Side-chain recognition between a nanobody and an ABM domain

The target is an ABM domain-containing protein from Actinomycetes: MKVMTEVSAIVEPGQEADLLDGFRRLLAEPRPDGLERTELLRGRDGAWRVQTLWRDQVALDQMRAAPEPPAAPRLFRQVGADPVLEVFRVEASTTDET

The starting nanobody, numbered sequentially along its chain, is: QVQLVESGGGLVQAGGSLRLACIASGRTSSIDAMAWFRQAPGKEREFVAAIFWSSNLTYYGESVKGRFTISRDNAKNTVYLQMNRLKPEDTAVYFCAAITSEYASARPPEEYAFWGQGTQVTVSS

Structure prediction before any mutation:
């Protein structure tokens, strides 16, 4: 069962370019095993999110056991934001295969 | 509210073995992972091993990998640390700790919300 992590925060307008640049640098690094997809999303009123799709719970827990702190919360903190962290199980998807 | 109680510490000669236990009580359904840390006099608290509840993934600090094994007994809400081939450098107070967050990193002690009282392990030459 795939797992989605969501890290969200309000980001000040003057910090949004640095947030985007930081995320692009993360994309250039080697991807952790089991990270299937990650996206930086912009909403209304300064809302931003990083959504990451993990192959399974083991993949997420391996990231949590790594020596480095999790990248997405760190990205937001580096631009002065205060992120909220949530974890979801993917119960249904357009790419579902048994 | 989660309470953790360690047991199994003591004095052992180098090369020997000990088995620590940590019994969890209270709102144990909220536990996402449990870990062992240790602290020698004058040193910072060091990560030893962790086990994740959902995945059963185990992870070890580099200094104990291959010698220590973390395991759990779900029926008793108990986590064990089997310590083999003990060295004097393993002398420390060993603490059991628990995380209730599904995202928190498992390595920094700051991420652990609940702690036991600690149990002394002394390894003599």
């Amino acid at each position: 069962m795939k797992v989605m992590t969501e890290v969200s925060a309000i980001v000040e307008p003057g910090q949004e370019a640095d947030l985007l640049d930081g995320f692009r640098r993360l994309l250039a690094e080697p991807r952790p095993d089991g990270l299937e997809r990650t996206e930086l999303l912009r909403g209304r009123d300064g809302a931003w999110r990083v959504q990451t799709l993990w192959r399974d719970q083991v993949a997420l827990d391996q990231m949590r056991a790594a020596p480095e702190p999790p990248a997405a919360p760190r990205l937001f903190r580096q631009v002065g934001a205060d992120p909220v962290l949530e974890v979801f199980r993917v119960e249904a998807s357009t790419t579902d295969e048994t | 509210q989660v309470q953790l109680v360690e047991s199994g510490g003591g004095l052992v000669q180098a090369g020997g073995s000990l088995r620590l236990a940590c019994i969890a009580s209270g709102r144990t359904s909220s536990i996402d992972a449990m870990a062992w840390f240790r602290q020698a006099p004058g040193k910072e608290r060091e990560f030893v091993a962790a086990i994740f509840w959902s995945s059963n993934l185990t992870y070890y600090g580099e200094s104990v990998k291959g010698r220590f094994t973390i395991s759990r007994d779900n029926a008793k809400n108990t986590v064990y640390l089997q310590m083999n081939r003990l060295k004097p450098e393993d002398t420390a107070v060993y603490f059991c700790a628990a995380i209730t967050s599904e995202y928190a990193s498992a390595r920094p002690p700051e991420e652990y919300a609940f702690w036991g009282q600690g149990t002394q392990v002394t390894v003599s030459s």

The nanobody sits against a target helix running from Gln57 to Ala65. Its CDR2 lies along that helix, while CDR1 and the CDR3 backbone converge on the target's Arg64. CDR3 also reaches a neighboring loop and two strands. All structures and outcomes here are computed predictions, with no measured affinity behind them. Each round mutates the reference, the best design so far, which is initially this one.

Round 1. Y59R replaces a CDR2 tyrosine that rests on the target's Ala65. The variant is far inferior by the score. No reliable pose emerges, but a flexible, charged arginine is plausibly a poor substitute for a flat ring over a methyl group.

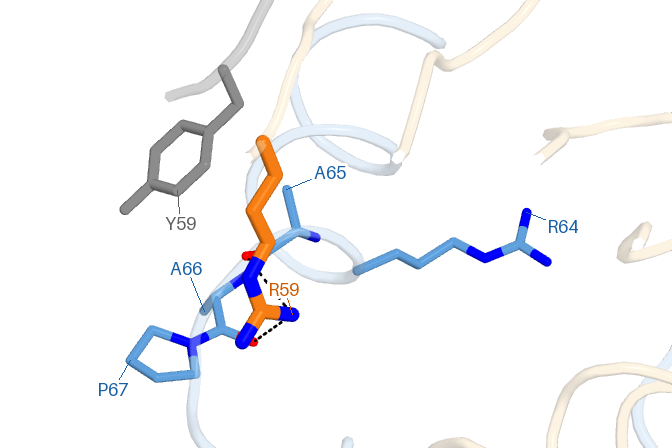
Y59R near target Arg64, Ala65 and Pro67, with the old side chain gray, the new one orange and target residues blue. The close-ups each come from a single predicted structure, whose polar contacts are dashed; the discussion ignores those that don't recur across predictions.

Round 2. S54A removes the hydroxyl from a CDR2 serine lying against the target's Gln57. The result is level by the score, so the reference stays. Alanine keeps the contact, suggesting that the hydroxyl contributes little.

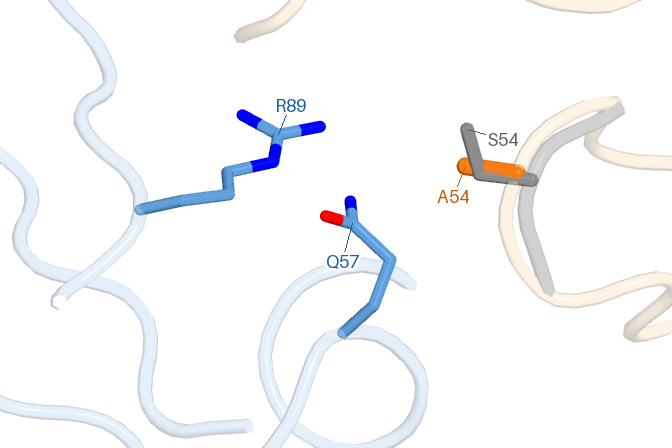
S54A beside target Gln57 and Arg89.

Round 3. S55M and Y59I both alter CDR2, where Ser55 touches the target's Gln57 and Val58 and hydrogen-bonds to its Asp61, and Tyr59 covers its Ala65. The pair is less likely to bind, by the model, and its placement is uncertain. Losing either the hydroxyl or the ring could be responsible.

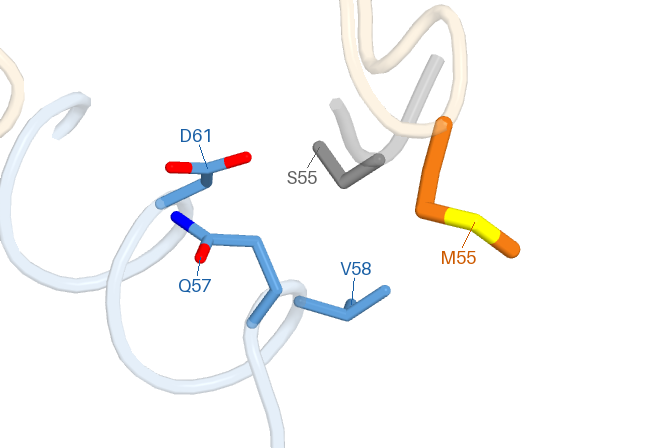
S55M with target Gln57, Val58 and Asp61.

Round 4. F52L and Y59D remove two CDR2 rings: Phe52 lies across the target's Asp61, Arg64 and Ala65, and Tyr59 also meets Ala65. By the score, this design is greatly inferior. It has no dependable pose; reduced cover over the helix is a reasonable explanation, though the mutations cannot be separated.

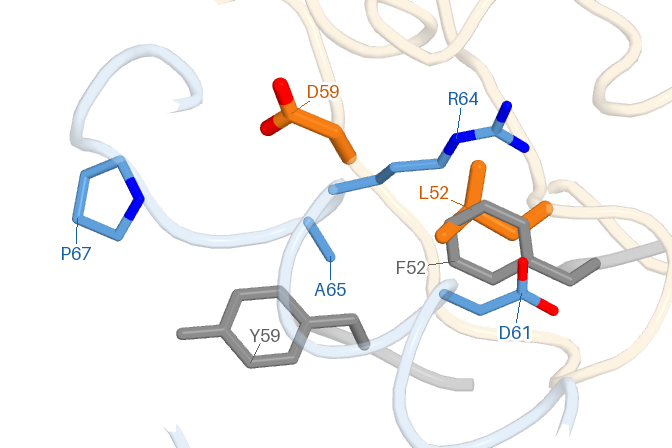
F52L and Y59D around target Asp61, Arg64 and Ala65.

Round 5. S54T adds a methyl group to the serine beside the target's Gln57. The score is essentially unchanged, and Ser54 is retained. Threonine still touches Gln57, while the nanobody's Ser105 loses contact with the target's Pro70. Position 54 appears indifferent among these small residues.

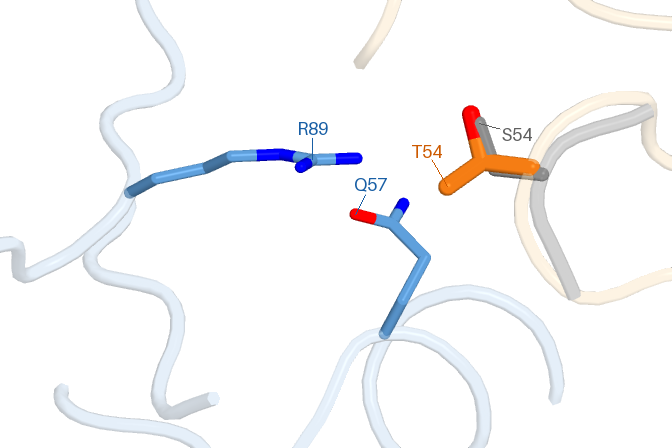
S54T next to target Gln57 and Arg89.

Round 6. Y59K changes the ring over the target's Ala65, and Y103F removes the hydroxyl from a CDR3 tyrosine nestled among target Thr5, Val7, Met63, Pro70, Pro73, Leu85 and Val87. By the model, binding is much less likely, and the pose is unresolved. Since a positive charge at 59 was already costly alone, this says little about the hydroxyl of Tyr103.

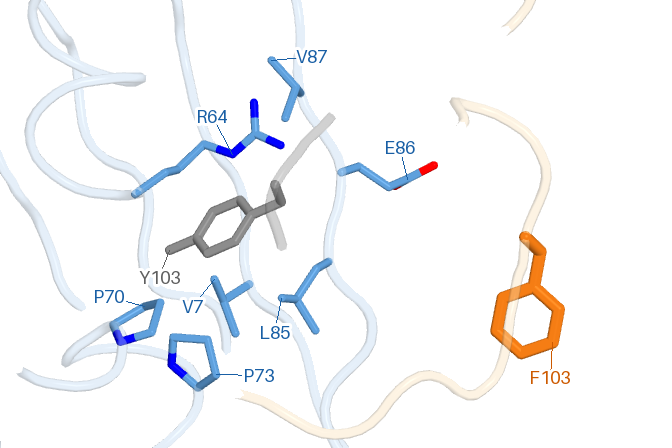
Y103F overlaid on the earlier pose, among target Val7, Pro70, Pro73, Leu85 and Val87.

Round 7. F52Q replaces the ring spanning target Asp61, Arg64 and Ala65, while R107V shortens a CDR3 arginine lying along target Ala65, Ala66 and Pro67. The combination proves far inferior by the score. No trustworthy complex is available to inspect, but either mutation could withdraw packing near the end of the helix.

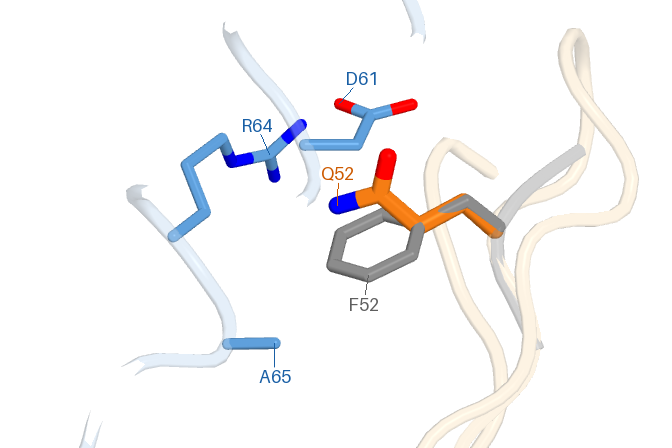
F52Q overlaid on the earlier pose, with target Asp61, Arg64 and Ala65.

Round 8. D32W and A104Y affect two partners of the target's Arg64: Asp32 in CDR1 forms a salt bridge with it, and Ala104 in CDR3 makes a backbone hydrogen bond. The variant is less likely to bind, by the model. Its geometry is doubtful, though large rings might crowd the polar groups gathered around the arginine.

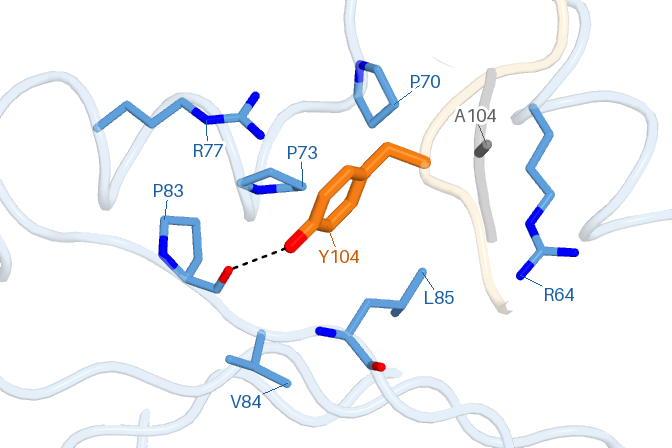
A104Y near target Arg64, Pro70, Pro73 and Leu85.

Round 9. L57H replaces a CDR2 leucine touching target Asp61 and Gln62, and Y103Q replaces the tyrosine in the target's largely nonpolar pocket. The model makes binding far less likely and settles on no firm pose. Glutamine would probably suit that pocket poorly, but histidine may share the blame.

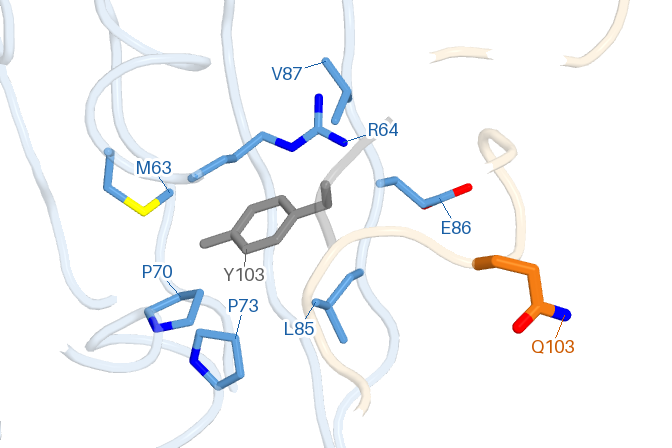
Y103Q overlaid on the earlier pose, near target Met63, Pro73, Leu85 and Val87.

Round 10. Y103M changes the same pocket residue, and R107Y changes the arginine along target Ala65 to Pro67. Together they are inferior by the score, with no convincing placement. Methionine is nonpolar but lacks a ring's shape, which may matter, although its effect is not isolated.

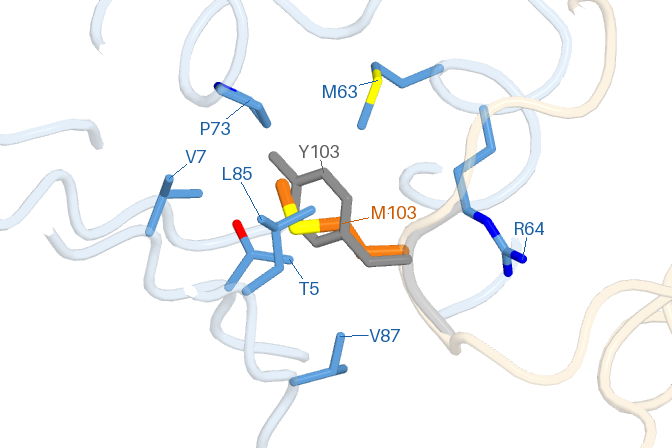
Y103M among target Thr5, Val7, Met63, Leu85 and Val87.

Round 11. S101Q and E102W enlarge adjacent CDR3 residues whose backbones hydrogen-bond to the target's Arg64; Glu102 also touches its Val87. This design is much less likely to bind, by the model. The pose is indeterminate, and one possibility is that added bulk distorts the loop around the arginine.

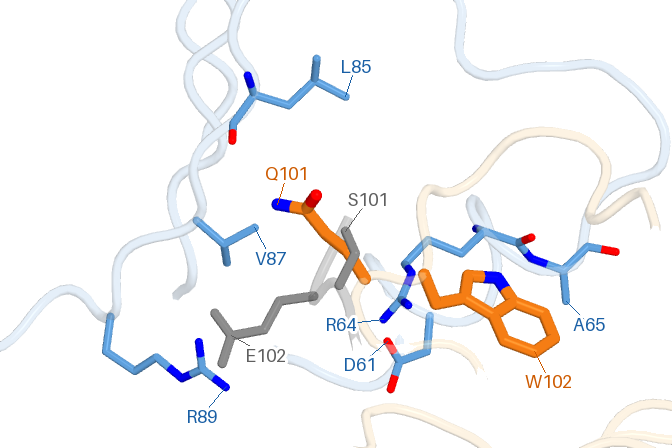
S101Q and E102W overlaid on the earlier pose, near target Arg64, Val87 and Arg89.

Round 12. S101D and A106I change two CDR3 residues that hydrogen-bond to the target's Arg64 through their backbones. The pair is superior by the score and becomes the reference. Both bonds persist, and Ile106 now packs against the target's Ala65. In CDR2, Leu57 shifts from target Asp61 to Val58, and Ser55 loses its packing on Gln57 and Val58. The added nonpolar contact may help, as might a negative charge near Arg64.

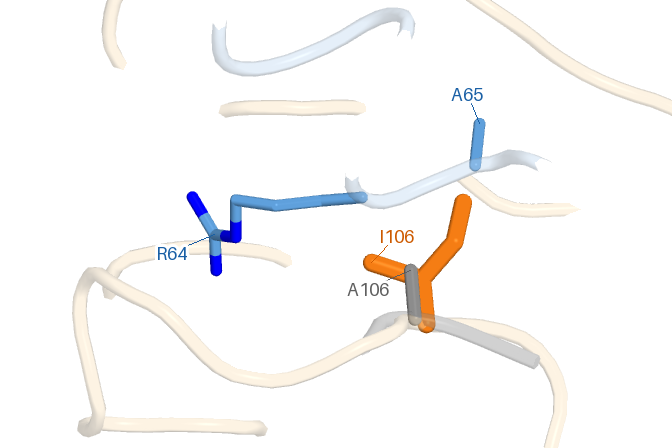
A106I beside target Arg64 and Ala65.

Round 13. F52N and L57R make CDR2 more polar where Phe52 now touches target Asp61 and Arg64, and Leu57 touches target Val58. By the score, the variant is markedly inferior. It cannot be placed with confidence, but both mutations give up nonpolar surface facing the helix.

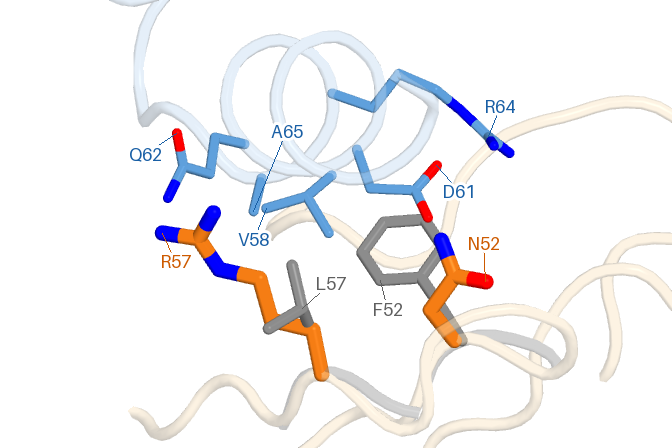
F52N and L57R overlaid on the earlier pose, along target Val58, Asp61, Gln62 and Arg64.

Round 14. F52N alone replaces the ring against target Asp61 and Arg64. Binding is far less likely, by the model, again without a reliable pose. This mutation is therefore enough for a large loss, leaving the effect of L57R unknown. A need for a broad ring here would fit the leucine, glutamine and asparagine variants alike.

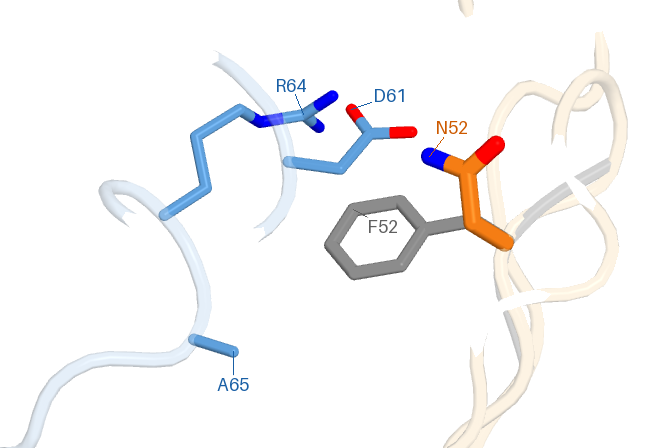
F52N overlaid on the earlier pose, with target Asp61, Arg64 and Ala65.

Round 15. D32N neutralizes the aspartate that forms a salt bridge with the target's Arg64. The variant is more likely to bind, by the model, and is carried forward. Asn32 hydrogen-bonds to the arginine, and the nanobody's Phe52 regains contact with target Ala65. An amide may keep the polar link while costing less to strip of water.

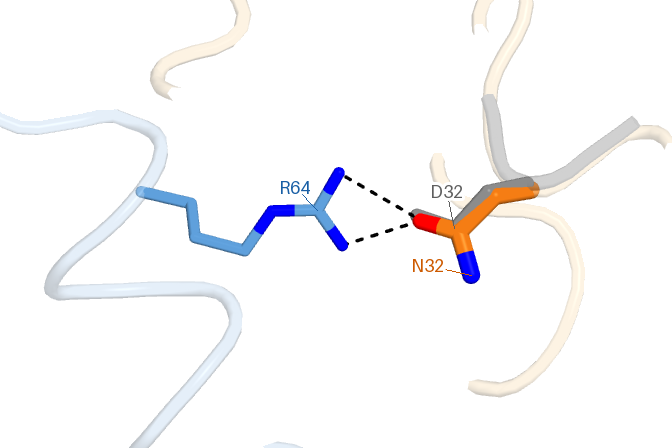
D32N facing target Arg64.

Round 16. S55T adds a methyl group to the serine that hydrogen-bonds to the target's Asp61, and D101S restores the original residue at a backbone contact with its Arg64. Superior by the score, this design becomes the reference. Both hydrogen bonds remain, Thr55 packs against target Gln57, and the nanobody's Phe52 loses target Ala65. Threonine plausibly helps by adding packing while keeping a hydroxyl, but the reversion could also contribute.

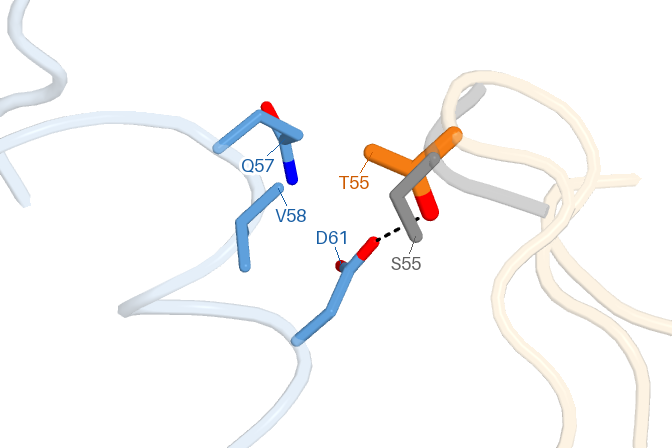
S55T with target Gln57, Val58 and Asp61.

The best design carries D32N, S55T and A106I, has a confidently modelled interface, and is far superior to the start by the score: QVQLVESGGGLVQAGGSLRLACIASGRTSSINAMAWFRQAPGKEREFVAAIFWSTNLTYYGESVKGRFTISRDNAKNTVYLQMNRLKPEDTAVYFCAAITSEYASIRPPEEYAFWGQGTQVTVSS

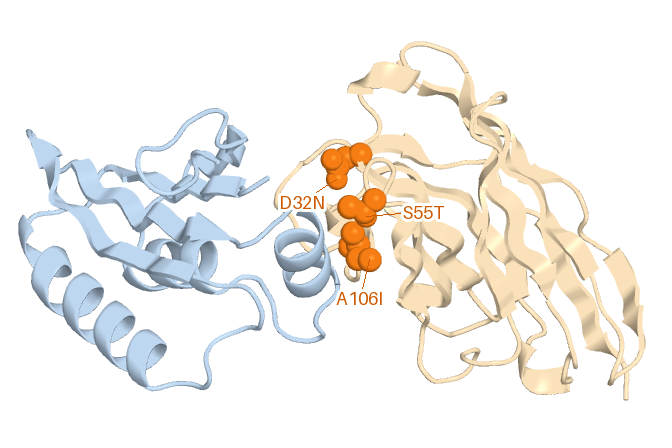
The final complex, with the target pale blue, the nanobody pale orange and side chains that differ from the start as orange spheres.

The predictions favor a binder that surrounds the target's Arg64 with hydrogen bonds, supplied by the backbone of CDR3 residues 101 to 104 and 106, by Ser105, and by a neutral amide at 32. Along the target helix, they favor rings at binder positions 52 and 59, both supported by single mutations. The best design also offers a small hydroxyl-bearing residue at 55 for target Asp61, a branched nonpolar residue at 106 for target Ala65, and Tyr103 for the pocket between helix and strands. Support for these, and for keeping Leu57 and Arg107, comes only from paired mutations. Position 54 accepts serine, alanine or threonine.

The changes to avoid, by the model, are a small polar residue at binder position 52, charge at 59 and, less certainly, loss of the ring at 103 or large aromatic residues at 32, 102 and 104, close to the target's Arg64.